# Design review: an antibody Fv against a YlbF family regulator

## The starting design

The target was a YlbF family regulator from Chloroflexota, or possibly one domain of it.

Target sequence: MNDQVNEDIEIASSSIVKQSARDFAAAIAETPQFKAFEQAAYAFRNDQAAQQAMQALQQKQQSLRPLMQLNALNNIQREELLELQSAFTSQPVVQEYFSAQVELTTLCQALGDELSGAIGLNYAAACVASCCG

Starting Fv: VH: QVHLVQSGAEVKEPGSSVTVSCKASGGDVTYLYVSWVRQAPGQGLEWMGGIIPKHQKATSAQRFQGRVTFTADESTTTVYMDLSSLRSDDTAVYYCARLSFVLFLSSSSSVQQIIDSWGQGTLVTVSS VL: EIVMTQSPATLSLSSGERATLSCRASRSVSDAVAWYQQKPGQAPRLLIYDELLRRTGFSARFAGSGSGTEFTLTISSLQSEDSAIYYCQQLNIFRTVTFGQGTKVEIK

Structure prediction before any mutation:
Amino acid sequence: MNDQVNEDIEIASSSIVKQSARDFAAAIAETPQFKAFEQAAYAFRNDQAAQQAMQALQQKQQSLRPLMQLNALNNIQREELLELQSAFTSQPVVQEYFSAQVELTTLCQALGDELSGAIGLNYAAACVASCCG
Amino acid sequence: QVHLVQSGAEVKEPGSSVTVSCKASGGDVTYLYVSWVRQAPGQGLEWMGGIIPKHQKATSAQRFQGRVTFTADESTTTVYMDLSSLRSDDTAVYYCARLSFVLFLSSSSSVQQIIDSWGQGTLVTVSS
Amino acid sequence: EIVMTQSPATLSLSSGERATLSCRASRSVSDAVAWYQQKPGQAPRLLIYDELLRRTGFSARFAGSGSGTEFTLTISSLQSEDSAIYYCQQLNIFRTVTFGQGTKVEIK
């Protein structure tokens, strides 16, 4: 009884497990989601208008940080942050980048769930999200 | 700023299908992410799935997979939800909703998604 | 999967009282939630996201707070027009959207 179960179980060395992880990562890199994310990230990093809009938002957020920590923004400051965020996120290249990021993150979450099911552990809770995000 | 207008109420028999349309206008409609949320009488909000029309990329909530299909006509900025094999417990108001990305949240740089516009809702009644 | 749990289910208060609505996430994904207001016969409306970013047209009486898995919406002086159902939504970066089951606020 126990001998049959033990013969069916393959116990992998550390080097075999590490190679399997590298093969998994290589497969992820060939997915449409990962390739779309790489293309969108490249376009985003090289779009001057999008980068300027992001910097404007970050600069305003930084300047208002003391008031934000005190929960003391007034309505004018709040509306200005909303405007800067909209000016940034409405850019087509930013939309593509965020959409591609969501698709890749969704894939990684599904893979984490699949792994958790296969090994009987909550993989997402145990794993640093290098693949998942 | 984006305005969503849905098709009118429907009365359907069990086992049939329904199509609800949602036309977007105003604002920047080039990159829409349209979600569908339903609400049965006296109940809470239930996410059904959504579509990105420009990419024709649809996602369905697992509960509705096999019964719901999302499509889009980019030239008219209209999205469609098709729900098949209707049952009496599909009686609900169906909303289309625009998802927006927001970046600024409490010093986090993570992208997040909120619903910033809702259609007026479409009542679908499935007779018993 | 993230489950959003709201409490109480119904909150009945007198005009002018302070209302506190709770929203709990089953795990921490971000530092904020979005809140929606729904009046009878109407679509929901985005009220607040990121605690501080109240939408135009809502009174300063509405405030959000919280972090981790515990979030609150506070109405500092309840008015008759605030009678509605309030939903929280976990802000996330997945294709899925998750709502709490709602808190109904009533004026006695």

Binder residues carry H: or L: for the heavy or light chain, numbered sequentially along each, and target residues have no prefix. All structures were computed, and each reported effect rests on a predicted rating of the interface, not on a measurement.

The Fv began against a largely helical surface. In CDR-H3, H:Phe101 lay against Gln95, Phe98 and Val102, with H:Leu103 on Phe88. H:Tyr31 and H:His55 met Glu96, while H:Lys57 and L:Arg95 formed salt bridges with Glu103. CDR-L3 also covered Thr105 and Gln109, and CDR-L2 reached Met68, Arg78 and Leu82. Each trial altered the parent sequence, meaning the best design up to that point.

## The heavy-chain loops

The first trial was H:Ser108→Pro, at a CDR-H3 serine with no stable target contact. The predicted verdict was a gain, and the swap joined the parent sequence. Proline made no stable contact either, though L:Ile93 picked up Gln101 and H:Val102 lost its packing on Gln85. The contacts left the gain unexplained, but proline restricts the backbone and may have steadied the loop.

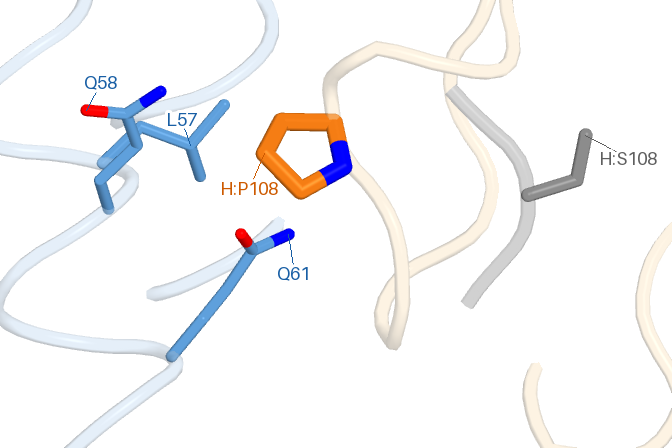
H:Ser108→Pro near Leu57, Gln58 and Gln61, with the old binder overlaid on the new pose, the old side chain gray, the new one orange and target residues blue. Dashes in these pictures mark polar contacts in a single prediction; the text follows the consensus of the predictions, so the two can differ.

H:Lys54→Tyr replaced a CDR-H2 lysine that formed a salt bridge with Glu96. The variant was predicted to bind more weakly than the parent sequence. Tyrosine only grazed Gln95, Glu96 and Ser99, which probably could not make up for the lost charge pair.

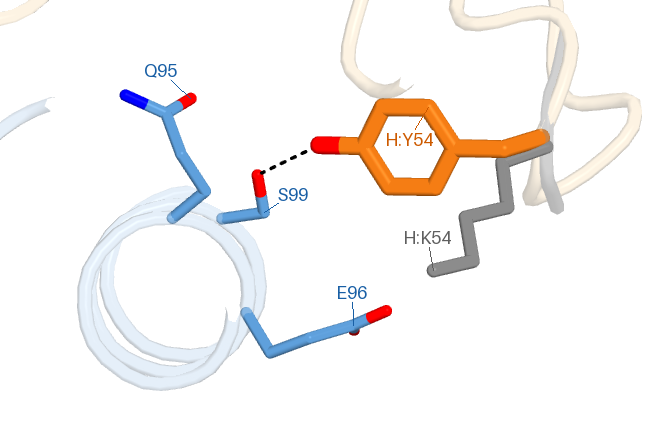
H:Lys54→Tyr beside Gln95, Glu96 and Ser99.

H:Ser106→Phe enlarged a CDR-H3 residue that just brushed Met68. In the prediction, this was a setback. The ring did settle against Met68, so the contacts offered no clear cause; the loop may have accommodated its bulk poorly in this arrangement.

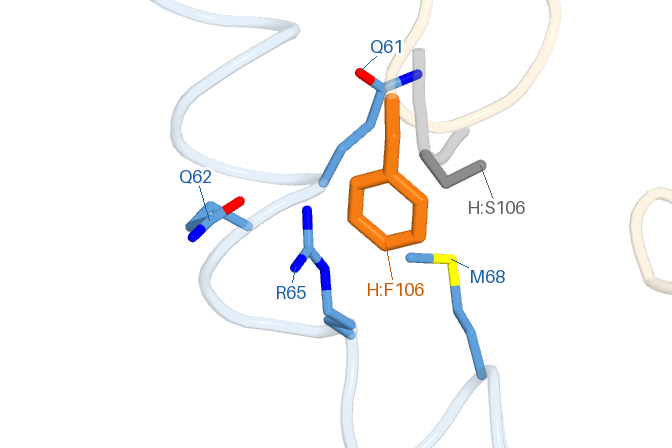
H:Ser106→Phe near Gln61, Gln62, Arg65 and Met68, with the old binder overlaid on the new pose.

H:Phe101→Asp exchanged the ring resting on Gln95, Phe98 and Val102 for a short acid. It sharply reduced predicted binding. The variant could not be placed reliably on the target, so its contacts were unknown. A carboxylate is costly to bury and would be a poor partner for the nonpolar Phe98 and Val102.

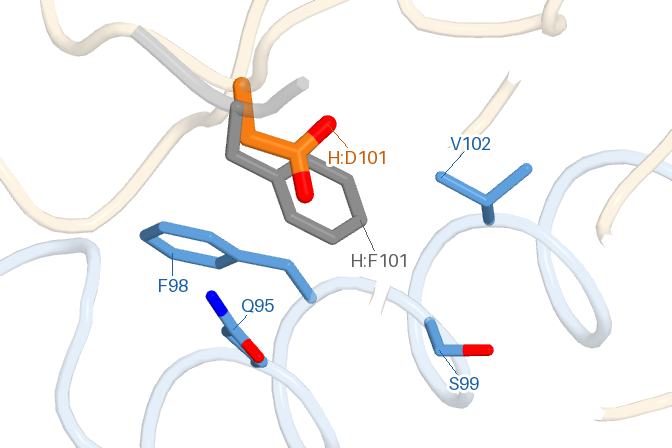
H:Phe101→Asp with Gln95, Phe98, Ser99 and Val102.

## The light-chain aromatics

L:Tyr49→Val/L:Phe94→Tyr changed a framework tyrosine hydrogen-bonded to Gln85 and a CDR-L3 ring lying on Thr105 and Gln109. Predicted binding resembled that of the parent sequence, which was retained. Valine made no lasting contact, while L:Tyr94 kept the phenylalanine's partners. Elsewhere, H:Tyr31 gained a backbone hydrogen bond with Ser99 and H:Phe101 slipped off Val102, among other shifts. The Gln85 bond seemed dispensable, although the paired swaps could have offset each other.

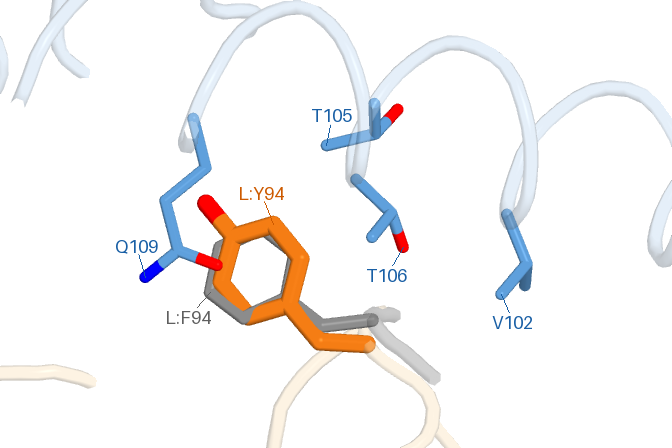
L:Phe94→Tyr beside Val102, Thr105, Thr106 and Gln109.

## The middle of CDR-H3

H:Leu105→Asn put a small amide where leucine had rested on Leu81. The computed result was a gain, and the swap was carried forward. Asn105 of the heavy chain made a backbone hydrogen bond with Gln61, and H:Pro108 now lay against Met54, Leu57 and Phe88, though L:Tyr49 lost its bond to Gln85. The benefit probably came from a reseated loop that brought proline onto a hydrophobic patch.

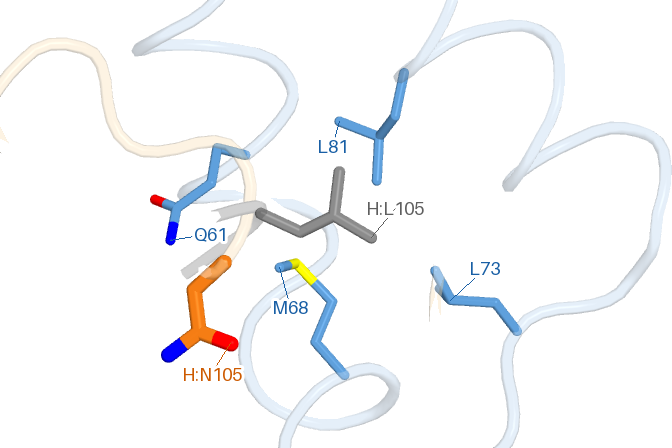
H:Leu105→Asn among Gln61, Met68, Leu73 and Leu81.

H:Ser106→Phe was then tried in this background, where the serine skimmed Leu57, Gln61, Leu81 and Gln85. The variant was predicted to be the stronger binder and became the parent sequence. This time the ring packed against Leu81, Leu82 and Gln85 instead of Met68. The swap at H:105 had apparently opened a better site for it, showing how a side chain's value can depend on its neighbors.

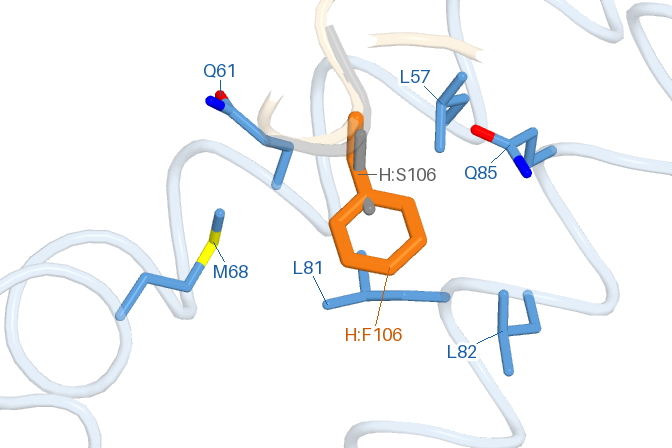
H:Ser106→Phe with Leu57, Gln61, Met68, Leu81, Leu82 and Gln85.

H:Val102→Ile/H:Pro108→Gly altered a valine in glancing contact with Gln85 and the proline seated on Met54, Leu57, Gln58 and Phe88. The pair was a large predicted setback. Isoleucine remained marginal, and glycine held no contact. H:Phe106 also left Leu82, and a salt bridge between L:Arg27 and Asp113 disappeared. Losing proline's packing and rigidity was the likelier cause, but neither swap was tested alone.

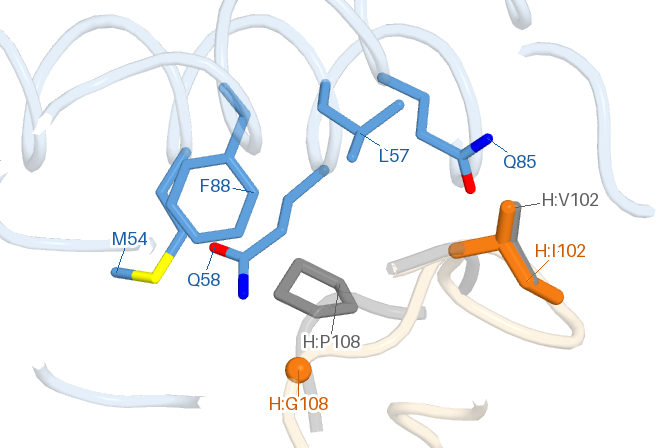
H:Val102→Ile/H:Pro108→Gly near Met54, Leu57, Gln58, Gln85 and Phe88.

## Around Phe98 and Glu103

H:Ile52→Arg/H:Val111→Pro changed a CDR-H2 residue at the fringe of Glu103 and a CDR-H3 residue lying on Phe98. Together they improved predicted binding, and both were kept. Arginine formed a salt bridge with Glu103, while proline preserved the Phe98 contact. L:Arg27 gained a hydrogen bond to Gln109 and L:Phe94 reached Thr106, as L:Arg95 came off Val102. Charge pairing and a stiffer loop were both plausible contributors, and the trial could not separate them.

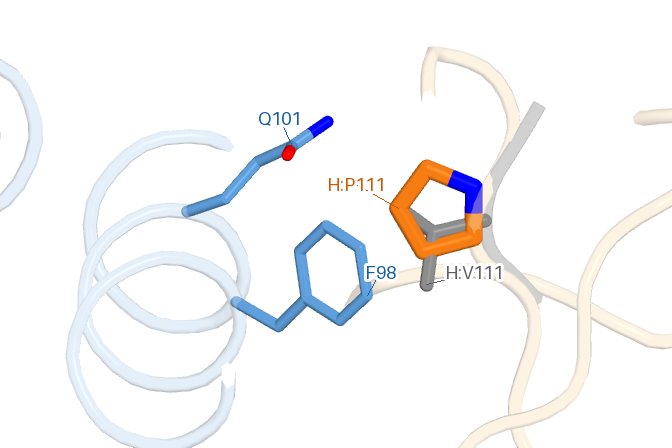
H:Val111→Pro beside Phe98 and Gln101.

H:Pro111→Tyr placed a large aromatic where proline had met Phe98. Predicted binding trailed that of the parent sequence. Tyrosine spread across Phe98, Gln101 and Val102, and H:Arg52 gained a salt bridge with Glu96. However, L:Ile93 lost Gln101 and Val102, and L:Phe94 lost Thr106. The ring seemed to take over surface that CDR-L3 already covered.

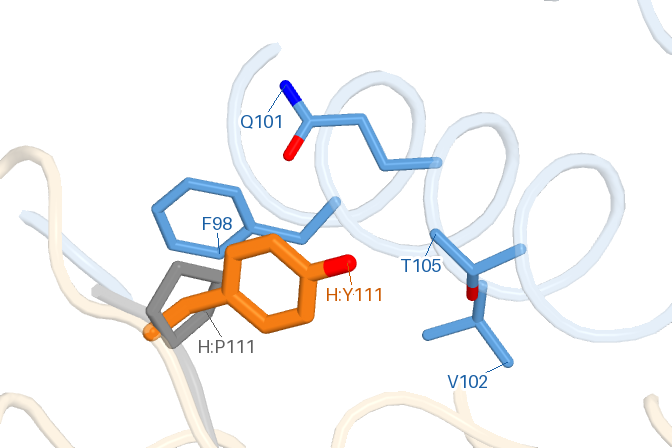
H:Pro111→Tyr against Phe98, Gln101, Val102 and Thr105.

## Near Arg78, Gln61 and Gln109

L:Leu53→Ser shortened a CDR-L2 side chain that leaned on Arg78. The computed verdict was neutral, and leucine stayed. Serine scarcely reached Arg78, suggesting that packing against this flexible, charged side chain contributed little.

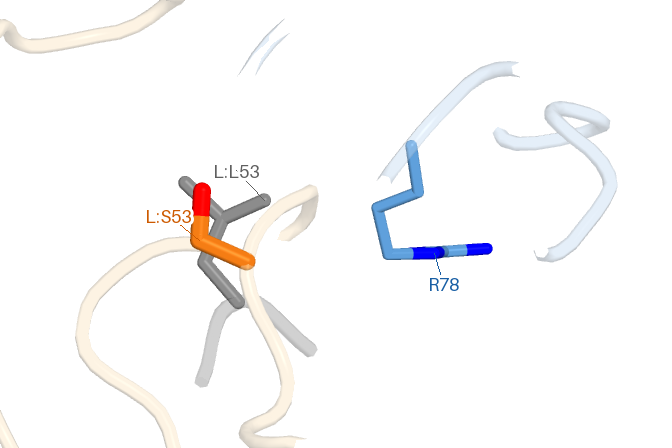
L:Leu53→Ser next to Arg78.

H:Asn105→Arg/H:Phe106→Ser replaced both the asparagine with the backbone bond to Gln61 and the ring on Leu81, Leu82 and Gln85. The variant was expected to bind more weakly than the parent sequence. Arginine found no stable partner, while serine took up hydrogen bonding with Gln61. L:Thr56 gained a bond to Glu79, but the light-chain links from L:Arg27 to Gln109 and L:Phe94 to Thr106 lapsed. Uncovering the leucines probably hurt, consistent with the earlier gain from H:Phe106, though arginine may have shared the cost.

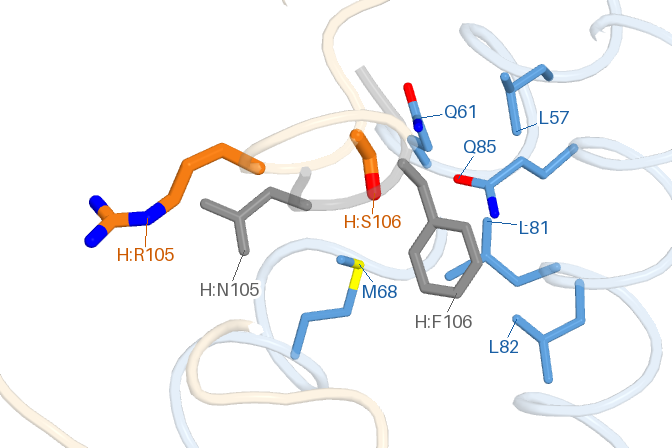
H:Asn105→Arg/H:Phe106→Ser with Leu57, Gln61, Met68, Leu81, Leu82 and Gln85.

L:Phe94→Gln removed the ring lying across Thr105, Thr106 and Gln109. The prediction showed a neutral change, which was not adopted. Glutamine kept the contacts with Thr105 and Gln109. As with tyrosine earlier, this fairly polar surface appeared to tolerate different side chains of sufficient reach.

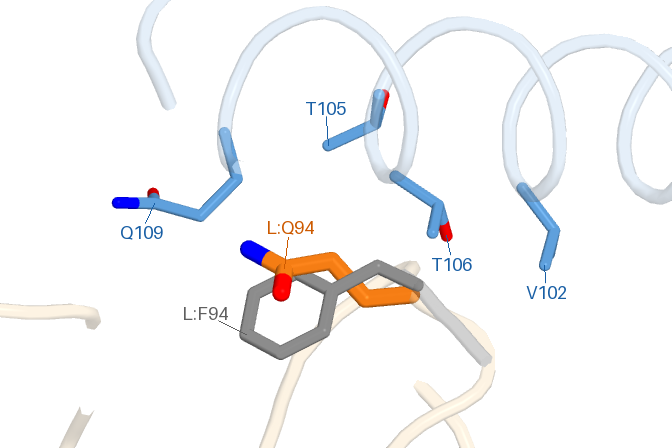
L:Phe94→Gln beside Val102, Thr105, Thr106 and Gln109.

H:Asn105→Gln lengthened the residue that made the backbone bond with Gln61. It did essentially nothing to predicted binding, so asparagine remained. The bond persisted, and H:Phe106 added packing against Gln61. Either neutral amide seemed compatible with this loop arrangement.

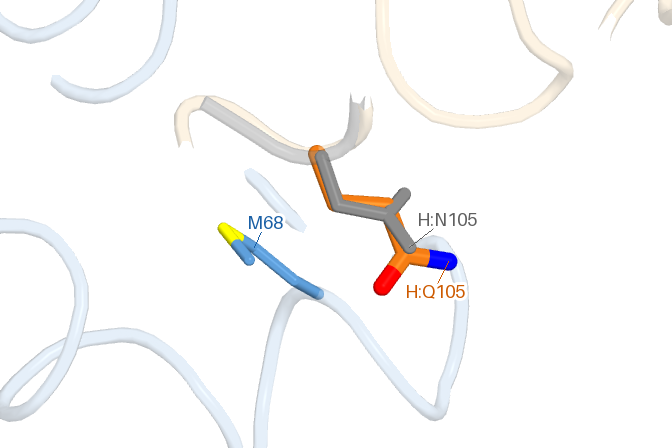
H:Asn105→Gln near Met68.

## The resulting interface

The best design overall carried H:Ile52→Arg/H:Leu105→Asn/H:Ser106→Phe/H:Ser108→Pro/H:Val111→Pro with the original light chain. It was predicted to bind far better than the starting Fv, and its interface was modelled with confidence.

Final Fv: VH: QVHLVQSGAEVKEPGSSVTVSCKASGGDVTYLYVSWVRQAPGQGLEWMGGIRPKHQKATSAQRFQGRVTFTADESTTTVYMDLSSLRSDDTAVYYCARLSFVLFNFSPSSPQQIIDSWGQGTLVTVSS VL: EIVMTQSPATLSLSSGERATLSCRASRSVSDAVAWYQQKPGQAPRLLIYDELLRRTGFSARFAGSGSGTEFTLTISSLQSEDSAIYYCQQLNIFRTVTFGQGTKVEIK

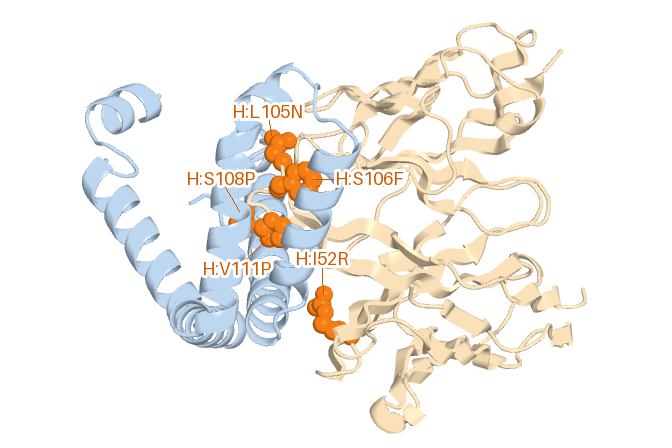
The whole final complex, with the target pale blue, the binder pale orange and the side chains that differ from the start as orange spheres.

## What this target wants from a binder

The predictions favored a CDR-H3 that covered the target's hydrophobic patches. That meant phenylalanine at H:101 on Phe98 and Val102, proline at H:108 on Met54, Leu57 and Phe88, and a compact residue at H:111 on Phe98. Phenylalanine at H:106 was favored for Leu81 and Leu82 once H:105 had changed from leucine to a neutral amide. H:Leu103 also lay on Phe88 and Phe98, but was never varied.

Positive charge appeared to suit the acidic residues, with H:Lys54 worth keeping near Glu96, and H:Arg52 and L:Arg95 paired with Glu103. The evidence for H:Arg52 came only from a double swap, and L:Arg95 went untested. L:53 and L:94 were permissive, as L:49 probably was.

The predictions argued against an acid at H:101, tyrosine in place of H:Lys54, and a bulky ring at H:111 that competed with CDR-L3. They also disfavored the combinations that stripped H:Pro108 or H:Phe106 from their patches. Added contacts alone did not ensure a better prediction; their value seemed to depend on how the whole loop sat.